The target, a DUF2922 domain-containing protein from Clostridiaceae, posed a problem of mixed chemistry. Its site combined greasy leucine, isoleucine and phenylalanine side chains with charged and polar ones, so a nanobody had to cover hydrocarbon without stranding groups that prefer water.

Target sequence: MADKSLLMTFVNTEGKKVGLRIDNIKENLTEAEISQAMDLILAKNIFNSSGGELKIKDSAQIVEKNVSKFDMRQL

Starting nanobody: QVQLVESGGGLVQAGGSLRLSCAASGSLADFNVIGWYRQAPGKQRELVAAIILGVLTLYADSVKGRFTLSRDNAKNTVYLQMNSLKPEDTAVYYCNVYHTPDYWGQGTQVTVSS

The two are predicted to dock like this:
Amino acid sequence: MADKSLLMTFVNTEGKKVGLRIDNIKENLTEAEISQAMDLILAKNIFNSSGGELKIKDSAQIVEKNVSKFDMRQL
Amino acid sequence: QVQLVESGGGLVQAGGSLRLSCAASGSLADFNVIGWYRQAPGKQRELVAAIILGVLTLYADSVKGRFTLSRDNAKNTVYLQMNSLKPEDTAVYYCNVYHTPDYWGQGTQVTVSS
């Protein structure tokens, strides 16, 4: 069973990278949806980092975790 | 113009749960960012949770795993389920819809006693 997270990276007014993580993202999240979401985060100024406002969309990545569990008591 | 009315606040002991509701006078489906902020006495208003584009739900680190944001489009209502409440969660909770200018509710008080 795969767990997927979205990691969005921005640059703030001090030029430092700031990451925001969203867990349990839906299947088929598109690049366009991610870009639009990041634009809205900037436009609403949702987060005020310690280095000031977020200014620039830097990158985004989807992180997927796969876990295989084995019951060793049966072997 | 959308009016937002919060409800569900109150006094609760630490470890308890509350469910906040935000009822909107208009369709919430037309808005790209909907969420909850809170403000404790003497502190600045801070984000608690937001739904972005109806598909992404973002939480403040201090509430991850304890709070769940959800939406009922048929009722034009957004819910904040708050579990495992701590005294630090004591604040006025505000519903917000992104717009120019933003729409805000009047707030609902949440008080968590130890």
């Amino acid at each position: 069973m795969a767990d997927k997270s979205l990691l969005m990276t921005f640059v703030n007014t001090e030029g430092k990278k700031v990451g925001l993580r969203i867990d349990n993202i839906k299947e088929n999240l598109t690049e366009a949806e991610i870009s639009q979401a990041m634009d809205l985060i900037l436009a609403k100024n949702i987060f005020n980092s310690s280095g000031g406002e977020l200014k620039i969309k830097d990158s985004a990545q989807i992180v997927e975790k796969n876990v295989s569990k084995f019951d060793m008591r049966q072997l | 113009q959308v009016q937002l009315v919060e409800s569900g606040g109150g006094l609760v002991q630490a470890g308890g749960s509350l469910r906040l509701s935000c009822a909107a006078s208009g369709s919430l489906a037309d808005f790209n960012v909907i969420g909850w902020y809170r403000q404790a006495p003497g502190k600045q208003r801070e984000l608690v949770a937001a739904i972005i584009l109806g598909v992404l739900t973002l939480y403040a680190d201090s509430v991850k795993g304890r709070f769940t944001l959800s939406r009922d489009n048929a009722k034009n209502t957004v819910y904040l389920q708050m579990n495992s409440l701590k005294p630090e969660d004591t604040a006025v909770y505000y519903c917000n819809v992104y717009h120019t200018p933003d729409y805000w509710g009047q707030g609902t008080q949440v008080t968590v006693s130890s």

All structures and binding effects here were computed and would need experimental confirmation. Residues are numbered sequentially along each chain, not by an antibody scheme.

In the starting design, which served as the first lead, the binder's CDR2 laid Ile52, Leu53, Leu56 and Leu58 across mostly nonpolar surface. Its CDR1 rested on target Leu40 and Lys44, while its CDR3 held that lysine with a hydrogen bond from Asn96 and a salt bridge from Asp102.

## Design 1: L58A and N96W

Together, L58A and N96W pushed predicted binding sharply downward. Binder Leu58 had rested on target Phe47, and alanine has much less reach. Tryptophan replaced the small amide bonded to target Lys44 with a bulky ring. No reliable pose emerged, and either change could have been responsible.

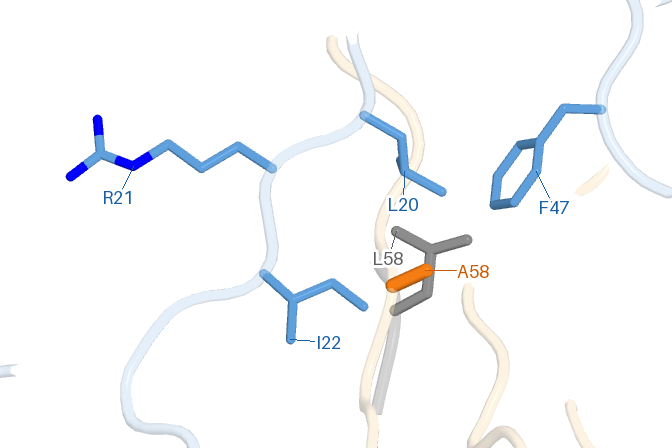
L58A is shown near target Ile22 and Phe47, with the old side chain gray, the new one orange and target residues blue. Only one of the repeated predictions is pictured each time, with dashes for its possible hydrogen bonds; the text goes by what most predictions agree on, which may be fewer bonds.

## Design 2: N32V and Y98N

The predicted affinity conferred by N32V and Y98N trailed far behind that of the current lead. Both original residues had touched target Leu40, and the tyrosine also lay against target Lys44. Trading its ring for a short amide may have removed useful cover, but the variant could not be placed with confidence.

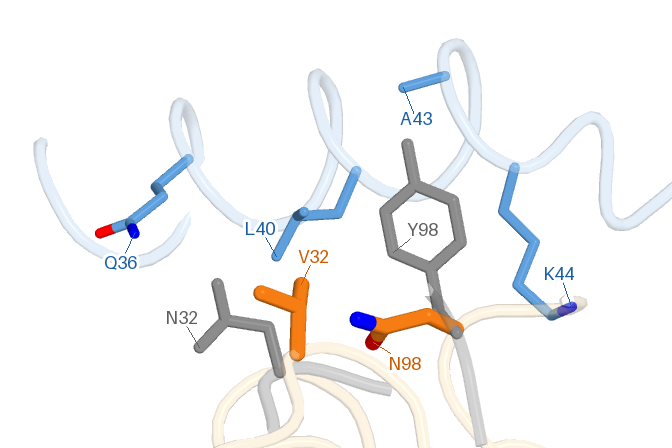
N32V and Y98N are overlaid on the earlier pose near target Leu40 and Lys44.

## Design 3: I52D and L56M

With I52D and L56M, computed binding was greatly diminished. Binder Ile52 had sat among target Ala37, Leu40 and Ile41, and binder Leu56 against target Leu6, Ile22 and Leu29. The new contacts were uncertain. Burying a carboxylate among hydrocarbons was a likely penalty, though the flexible methionine may have contributed.

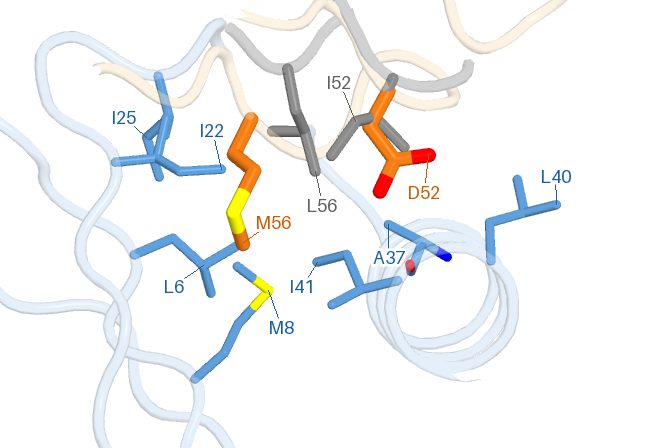
I52D and L56M are overlaid on the earlier pose near target Ile22, Ala37 and Ile41.

## Design 4: T57I and Y98F

The binder bearing T57I and Y98F was predicted to engage the target less tightly than the current lead. Each change removed a hydroxyl, one from a threonine grazing target Ile22, the other from the ring on target Leu40 and Lys44. Without a dependable pose, the cause remained open.

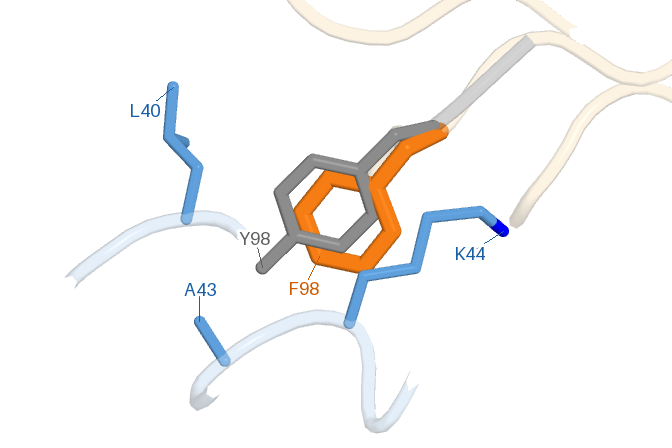
Y98F is overlaid on the earlier pose beside target Leu40, Ala43 and Lys44.

## Design 5: I52L and T57Y

In models of the complex, the variant with I52L and T57Y bound more favorably than the current lead. Binder Leu52 kept only the contact with target Ile41, and binder Tyr57 skimmed target Ile22 as threonine had. Elsewhere, binder Leu53 reached target Glu33 and binder Leu58 reached target Ile22, while binder Val33 left target Lys44. CDR2 may have settled more comfortably, though neither change could be credited alone. Both were carried forward.

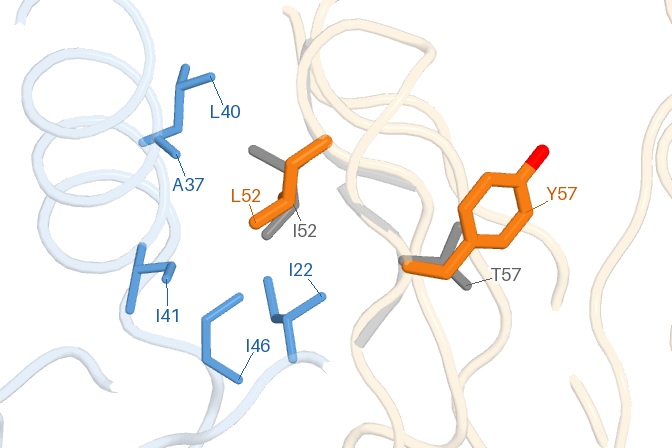
I52L and T57Y are shown with target Ile22, Ala37, Leu40 and Ile41.

## Design 6: V33F

V33F pushed predicted binding upward. At this CDR1 position, valine had touched target Leu40, whereas phenylalanine lay against target Lys44 and Ile46. Lysine has a long hydrocarbon stem beneath its charge, so it and the isoleucine plausibly offered a good surface for a ring. The change joined the current lead.

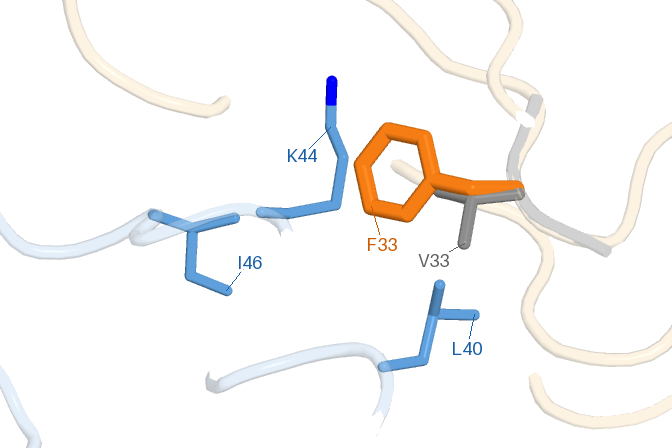
V33F is shown beside target Leu40, Lys44 and Ile46.

## Design 7: F33Y and L58V

The computed affinity with F33Y and L58V fell far below that of the current lead. Tyrosine kept the ring's contacts, and valine added target Phe47 to the contact with target Ile22. Binder Leu56 lost that isoleucine, although its CDR2 neighbors gained contacts. A poorly accommodated hydroxyl was one possibility, but the contacts did not explain so large a drop.

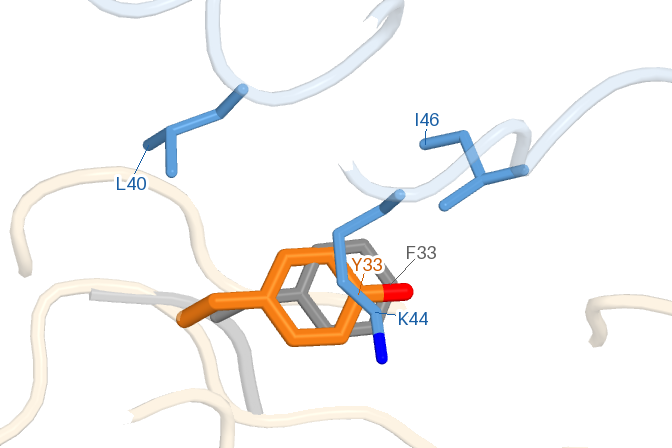
F33Y is shown beside target Leu40, Lys44 and Ile46.

## Design 8: N32G

In the N32G mutant, modelled binding was diminished. The CDR1 asparagine had leaned on target Leu40, which glycine hardly reached. Lost packing and a floppier loop probably outweighed a new contact between binder Val55 and target Lys26.

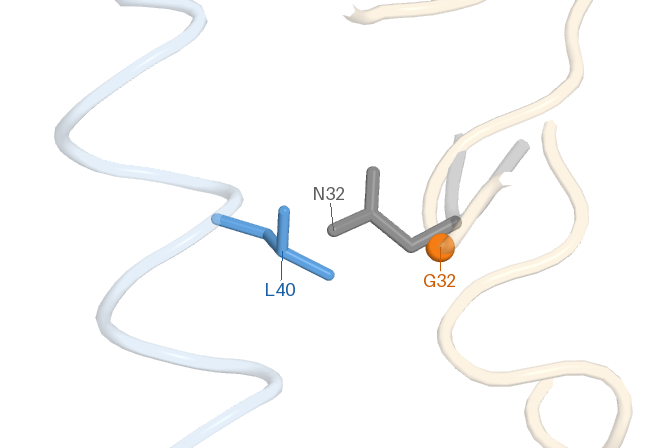
N32G is shown next to target Leu40.

## Design 9: D30K

The binder bearing D30K was expected to hold the target about as tightly as the current lead. Neither side chain made a lasting contact from this CDR1 position, which likely explained why reversing the charge mattered so little. The change was not kept.

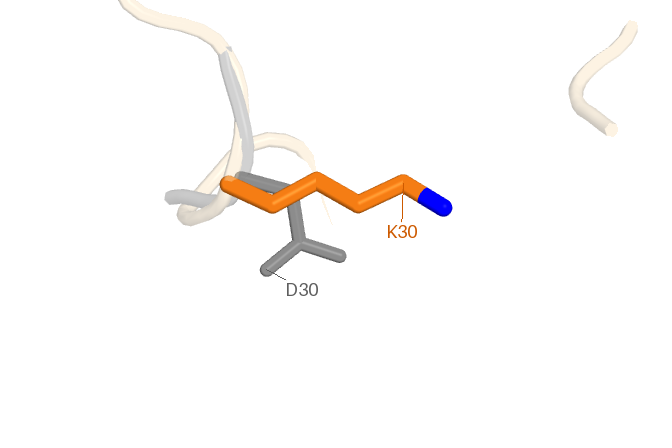
D30K is shown with no target residue near enough to draw.

## Design 10: L53F and N96V

In the modelled complex, the variant with L53F and N96V bound less favorably than the current lead. Phenylalanine retained target Gln36, Ala37 and Leu40 but lost Glu33, and valine could not hydrogen-bond to target Lys44. CDR2 gained contacts elsewhere, yet binder Asn32 and Tyr98 slipped off target Leu40, and binder Phe33 off target Lys44, suggesting a looser grip on that helix.

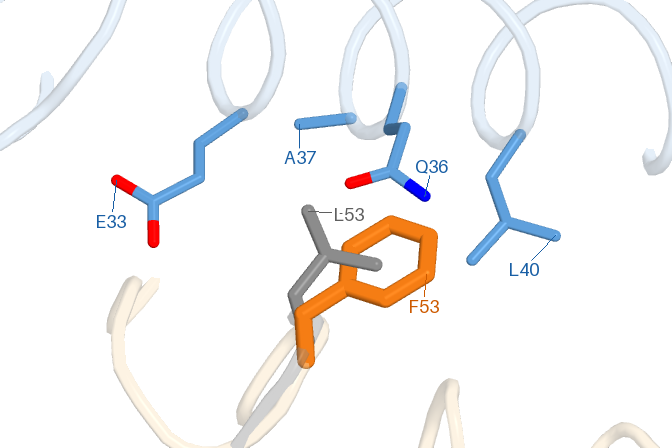
L53F is shown with target Glu33, Gln36, Ala37 and Leu40.

## Design 11: N32H and F33L

N32H and F33L moved predicted binding downward. Histidine stayed on target Leu40. Leucine kept target Lys44, now also touched by binder Tyr37, but exchanged target Ile46 for Leu40. Losing the aromatic ring may have been the cost, although the histidine was not tested separately.

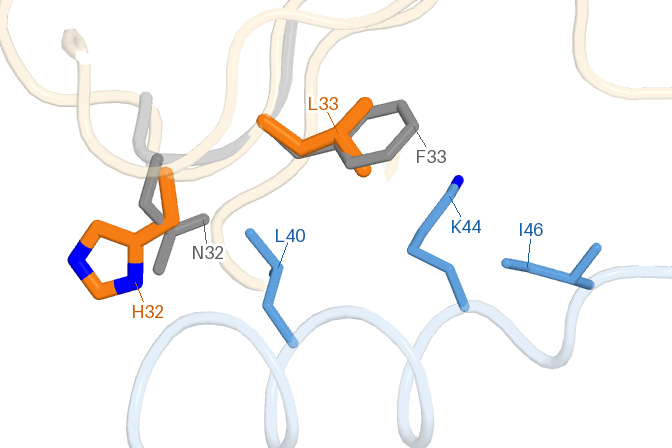
N32H and F33L are shown near target Leu40, Lys44 and Ile46.

## Design 12: V55T and Y98M

The predicted affinity conferred by V55T and Y98M exceeded that of the current lead. In CDR2, threonine brushed target Lys26, where valine had made no stable contact. In CDR3, methionine kept target Leu40 and Lys44 but gave up Ala43, and binder Leu58 gained target Ile41. A flexible chain may have fitted the helix better than a rigid ring, or threonine may have suited the polar edge. Both changes were carried forward.

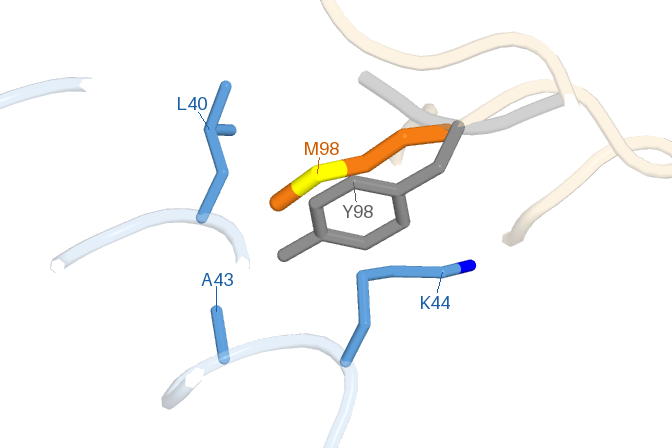
Y98M is shown beside target Leu40, Ala43 and Lys44.

## Design 13: L53K

With L53K, computed binding was severely diminished. Leucine had spanned target Glu33, Gln36, Ala37 and Leu40. Lysine gained a hydrogen bond to the glutamine but lost the alanine and glutamate, forming no salt bridge. One new bond apparently could not repay the lost packing and the cost of drawing a charge out of water.

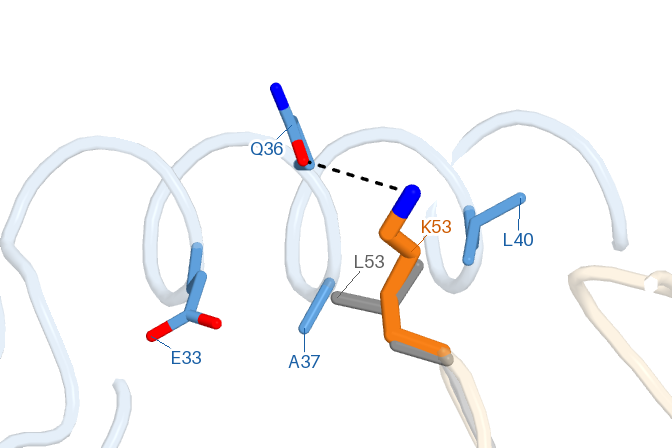
L53K is shown with target Glu33, Gln36, Ala37 and Leu40.

## Design 14: Y57I and M98F

The binder bearing Y57I and M98F was predicted to engage the target far less tightly than the current lead. Isoleucine, like tyrosine, only grazed target Ile22, and phenylalanine kept methionine's partners, target Leu40 and Lys44. The contacts left the loss unexplained.

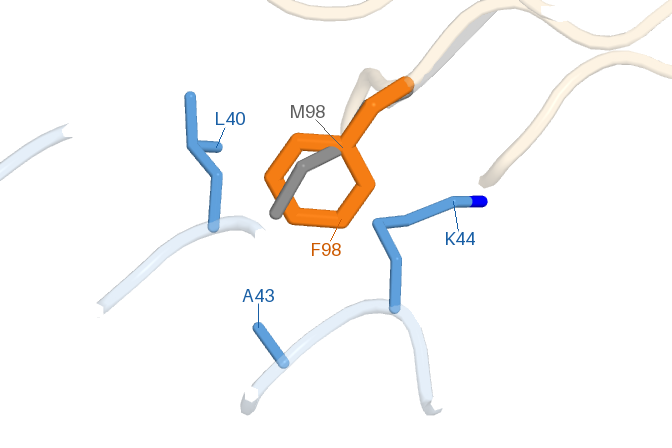
M98F is shown beside target Leu40, Ala43 and Lys44.

## Design 15: L52F and D102W

In the calculations, the variant with L52F and D102W bound much less favorably than the current lead. Tryptophan removed the charge that had paired with target Lys44, while phenylalanine may have crowded the space where leucine met target Ile41. Either could have hurt, and no trustworthy pose was found.

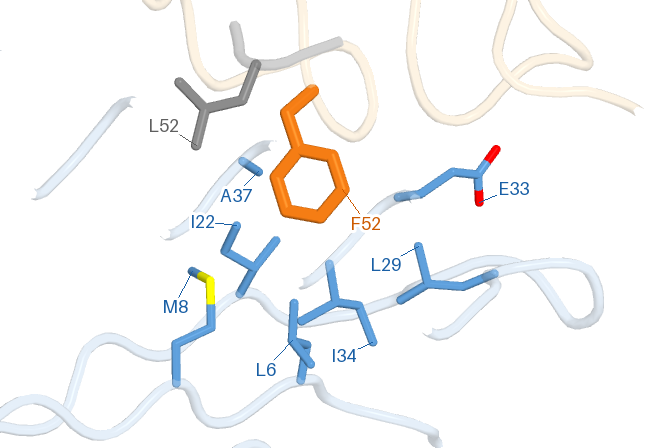
L52F is shown among target Leu6, Ile22, Leu29 and Ala37.

## Design 16: Y57T and M98F

Y57T and M98F pushed predicted binding downward. Threonine still skimmed target Ile22, and the ring met target Leu40 and Lys44. The loss was milder than in design 14, which differed only at binder position 57, so threonine seemed preferable to isoleucine there despite minimal contact.

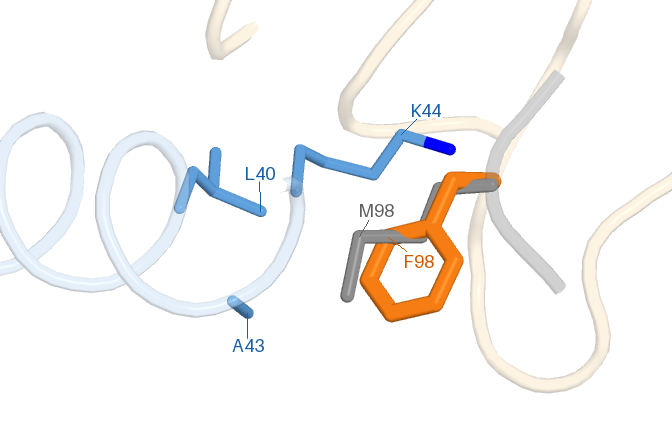
M98F is shown near target Leu40, Ala43 and Lys44.

## Design 17: M98F and H99S

The modelled affinity with M98F and H99S trailed that of the current lead. Phenylalanine added target Ala43 to methionine's contacts, while neither residue at binder position 99 touched the target consistently. Every design containing binder Phe98 had lost ground, which cast suspicion on that ring, although it was never tried alone.

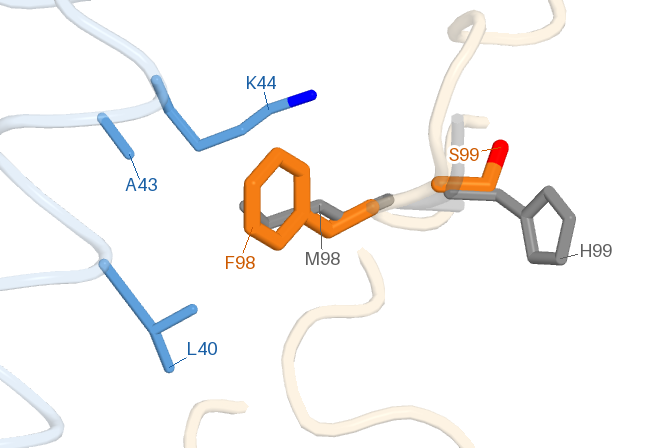
M98F and H99S are shown with target Leu40, Ala43 and Lys44.

## Design 18: F33W

In the F33W mutant, predicted binding was roughly preserved. In the current lead, phenylalanine touched only target Lys44, and tryptophan added target Leu40 and Ile41. There seemed to be room for a larger ring, but the broader contact brought no clear benefit, and phenylalanine stayed.

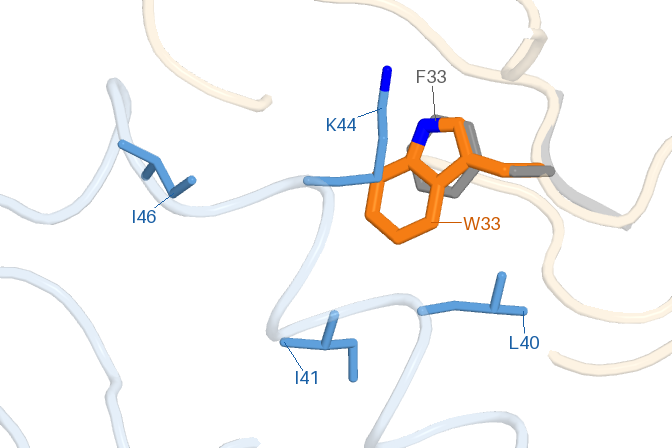
F33W is shown with target Leu40, Ile41, Lys44 and Ile46.

## Design 19: F33Q and L58M

The binder bearing F33Q and L58M was predicted to hold the target far less tightly than the current lead. It adopted a different pose, with glutamine leaving target Lys44 to hydrogen-bond with target Gln36 and the backbone of target Glu33. Methionine kept target Ile41 but traded Ile22 for Ile46. The new polar bonds apparently did not make up for the disrupted fit.

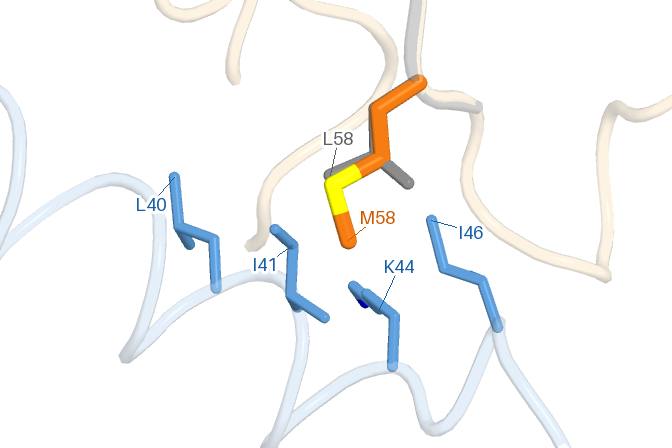
L58M is shown near target Ile41 and Ile46, with the old binder overlaid on the new pose.

## What the predictions favored

The best overall was design 12, which carried V33F, I52L, V55T, T57Y and Y98M. It was predicted to bind far better than the start, with moderate confidence in its modelled interface.

Final nanobody: QVQLVESGGGLVQAGGSLRLSCAASGSLADFNFIGWYRQAPGKQRELVAAILLGTLYLYADSVKGRFTLSRDNAKNTVYLQMNSLKPEDTAVYYCNVMHTPDYWGQGTQVTVSS

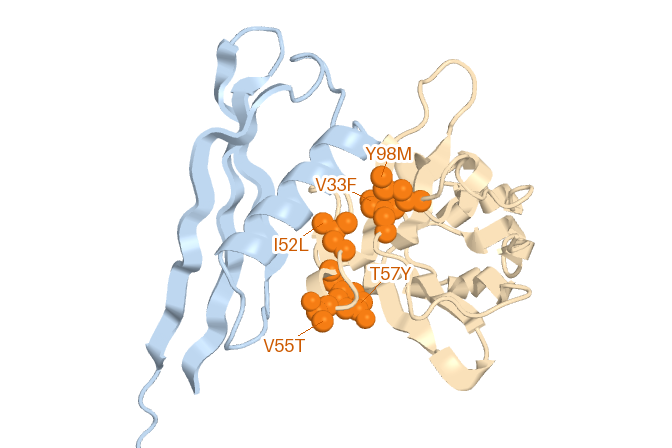
The final complex is shown with the target pale blue, the binder pale orange and side chains differing from the start as orange spheres.

The predictions favored medium-sized hydrocarbon side chains over the nonpolar surface. Binder leucines 52, 53, 56 and 58 together covered target Ile22, Leu29, Ala37, Leu40 and Ile41, while framework Leu47 met target Ile46 and Phe47. Around target Lys44, the preferred binder combined polar partners, Asn96 and Asp102, with nonpolar cover from Met98 and a phenylalanine or tryptophan at 33. At the margins, binder Asn32 fared better than glycine, and Thr55 and Tyr57 each arrived in a favorable pair.

The models argued most directly against lysine at binder position 53. Paired changes also cautioned against aspartate or phenylalanine at 52, smaller residues at 58, tyrosine or glutamine at 33, isoleucine at 57, phenylalanine at 98, and removing either polar partner of target Lys44.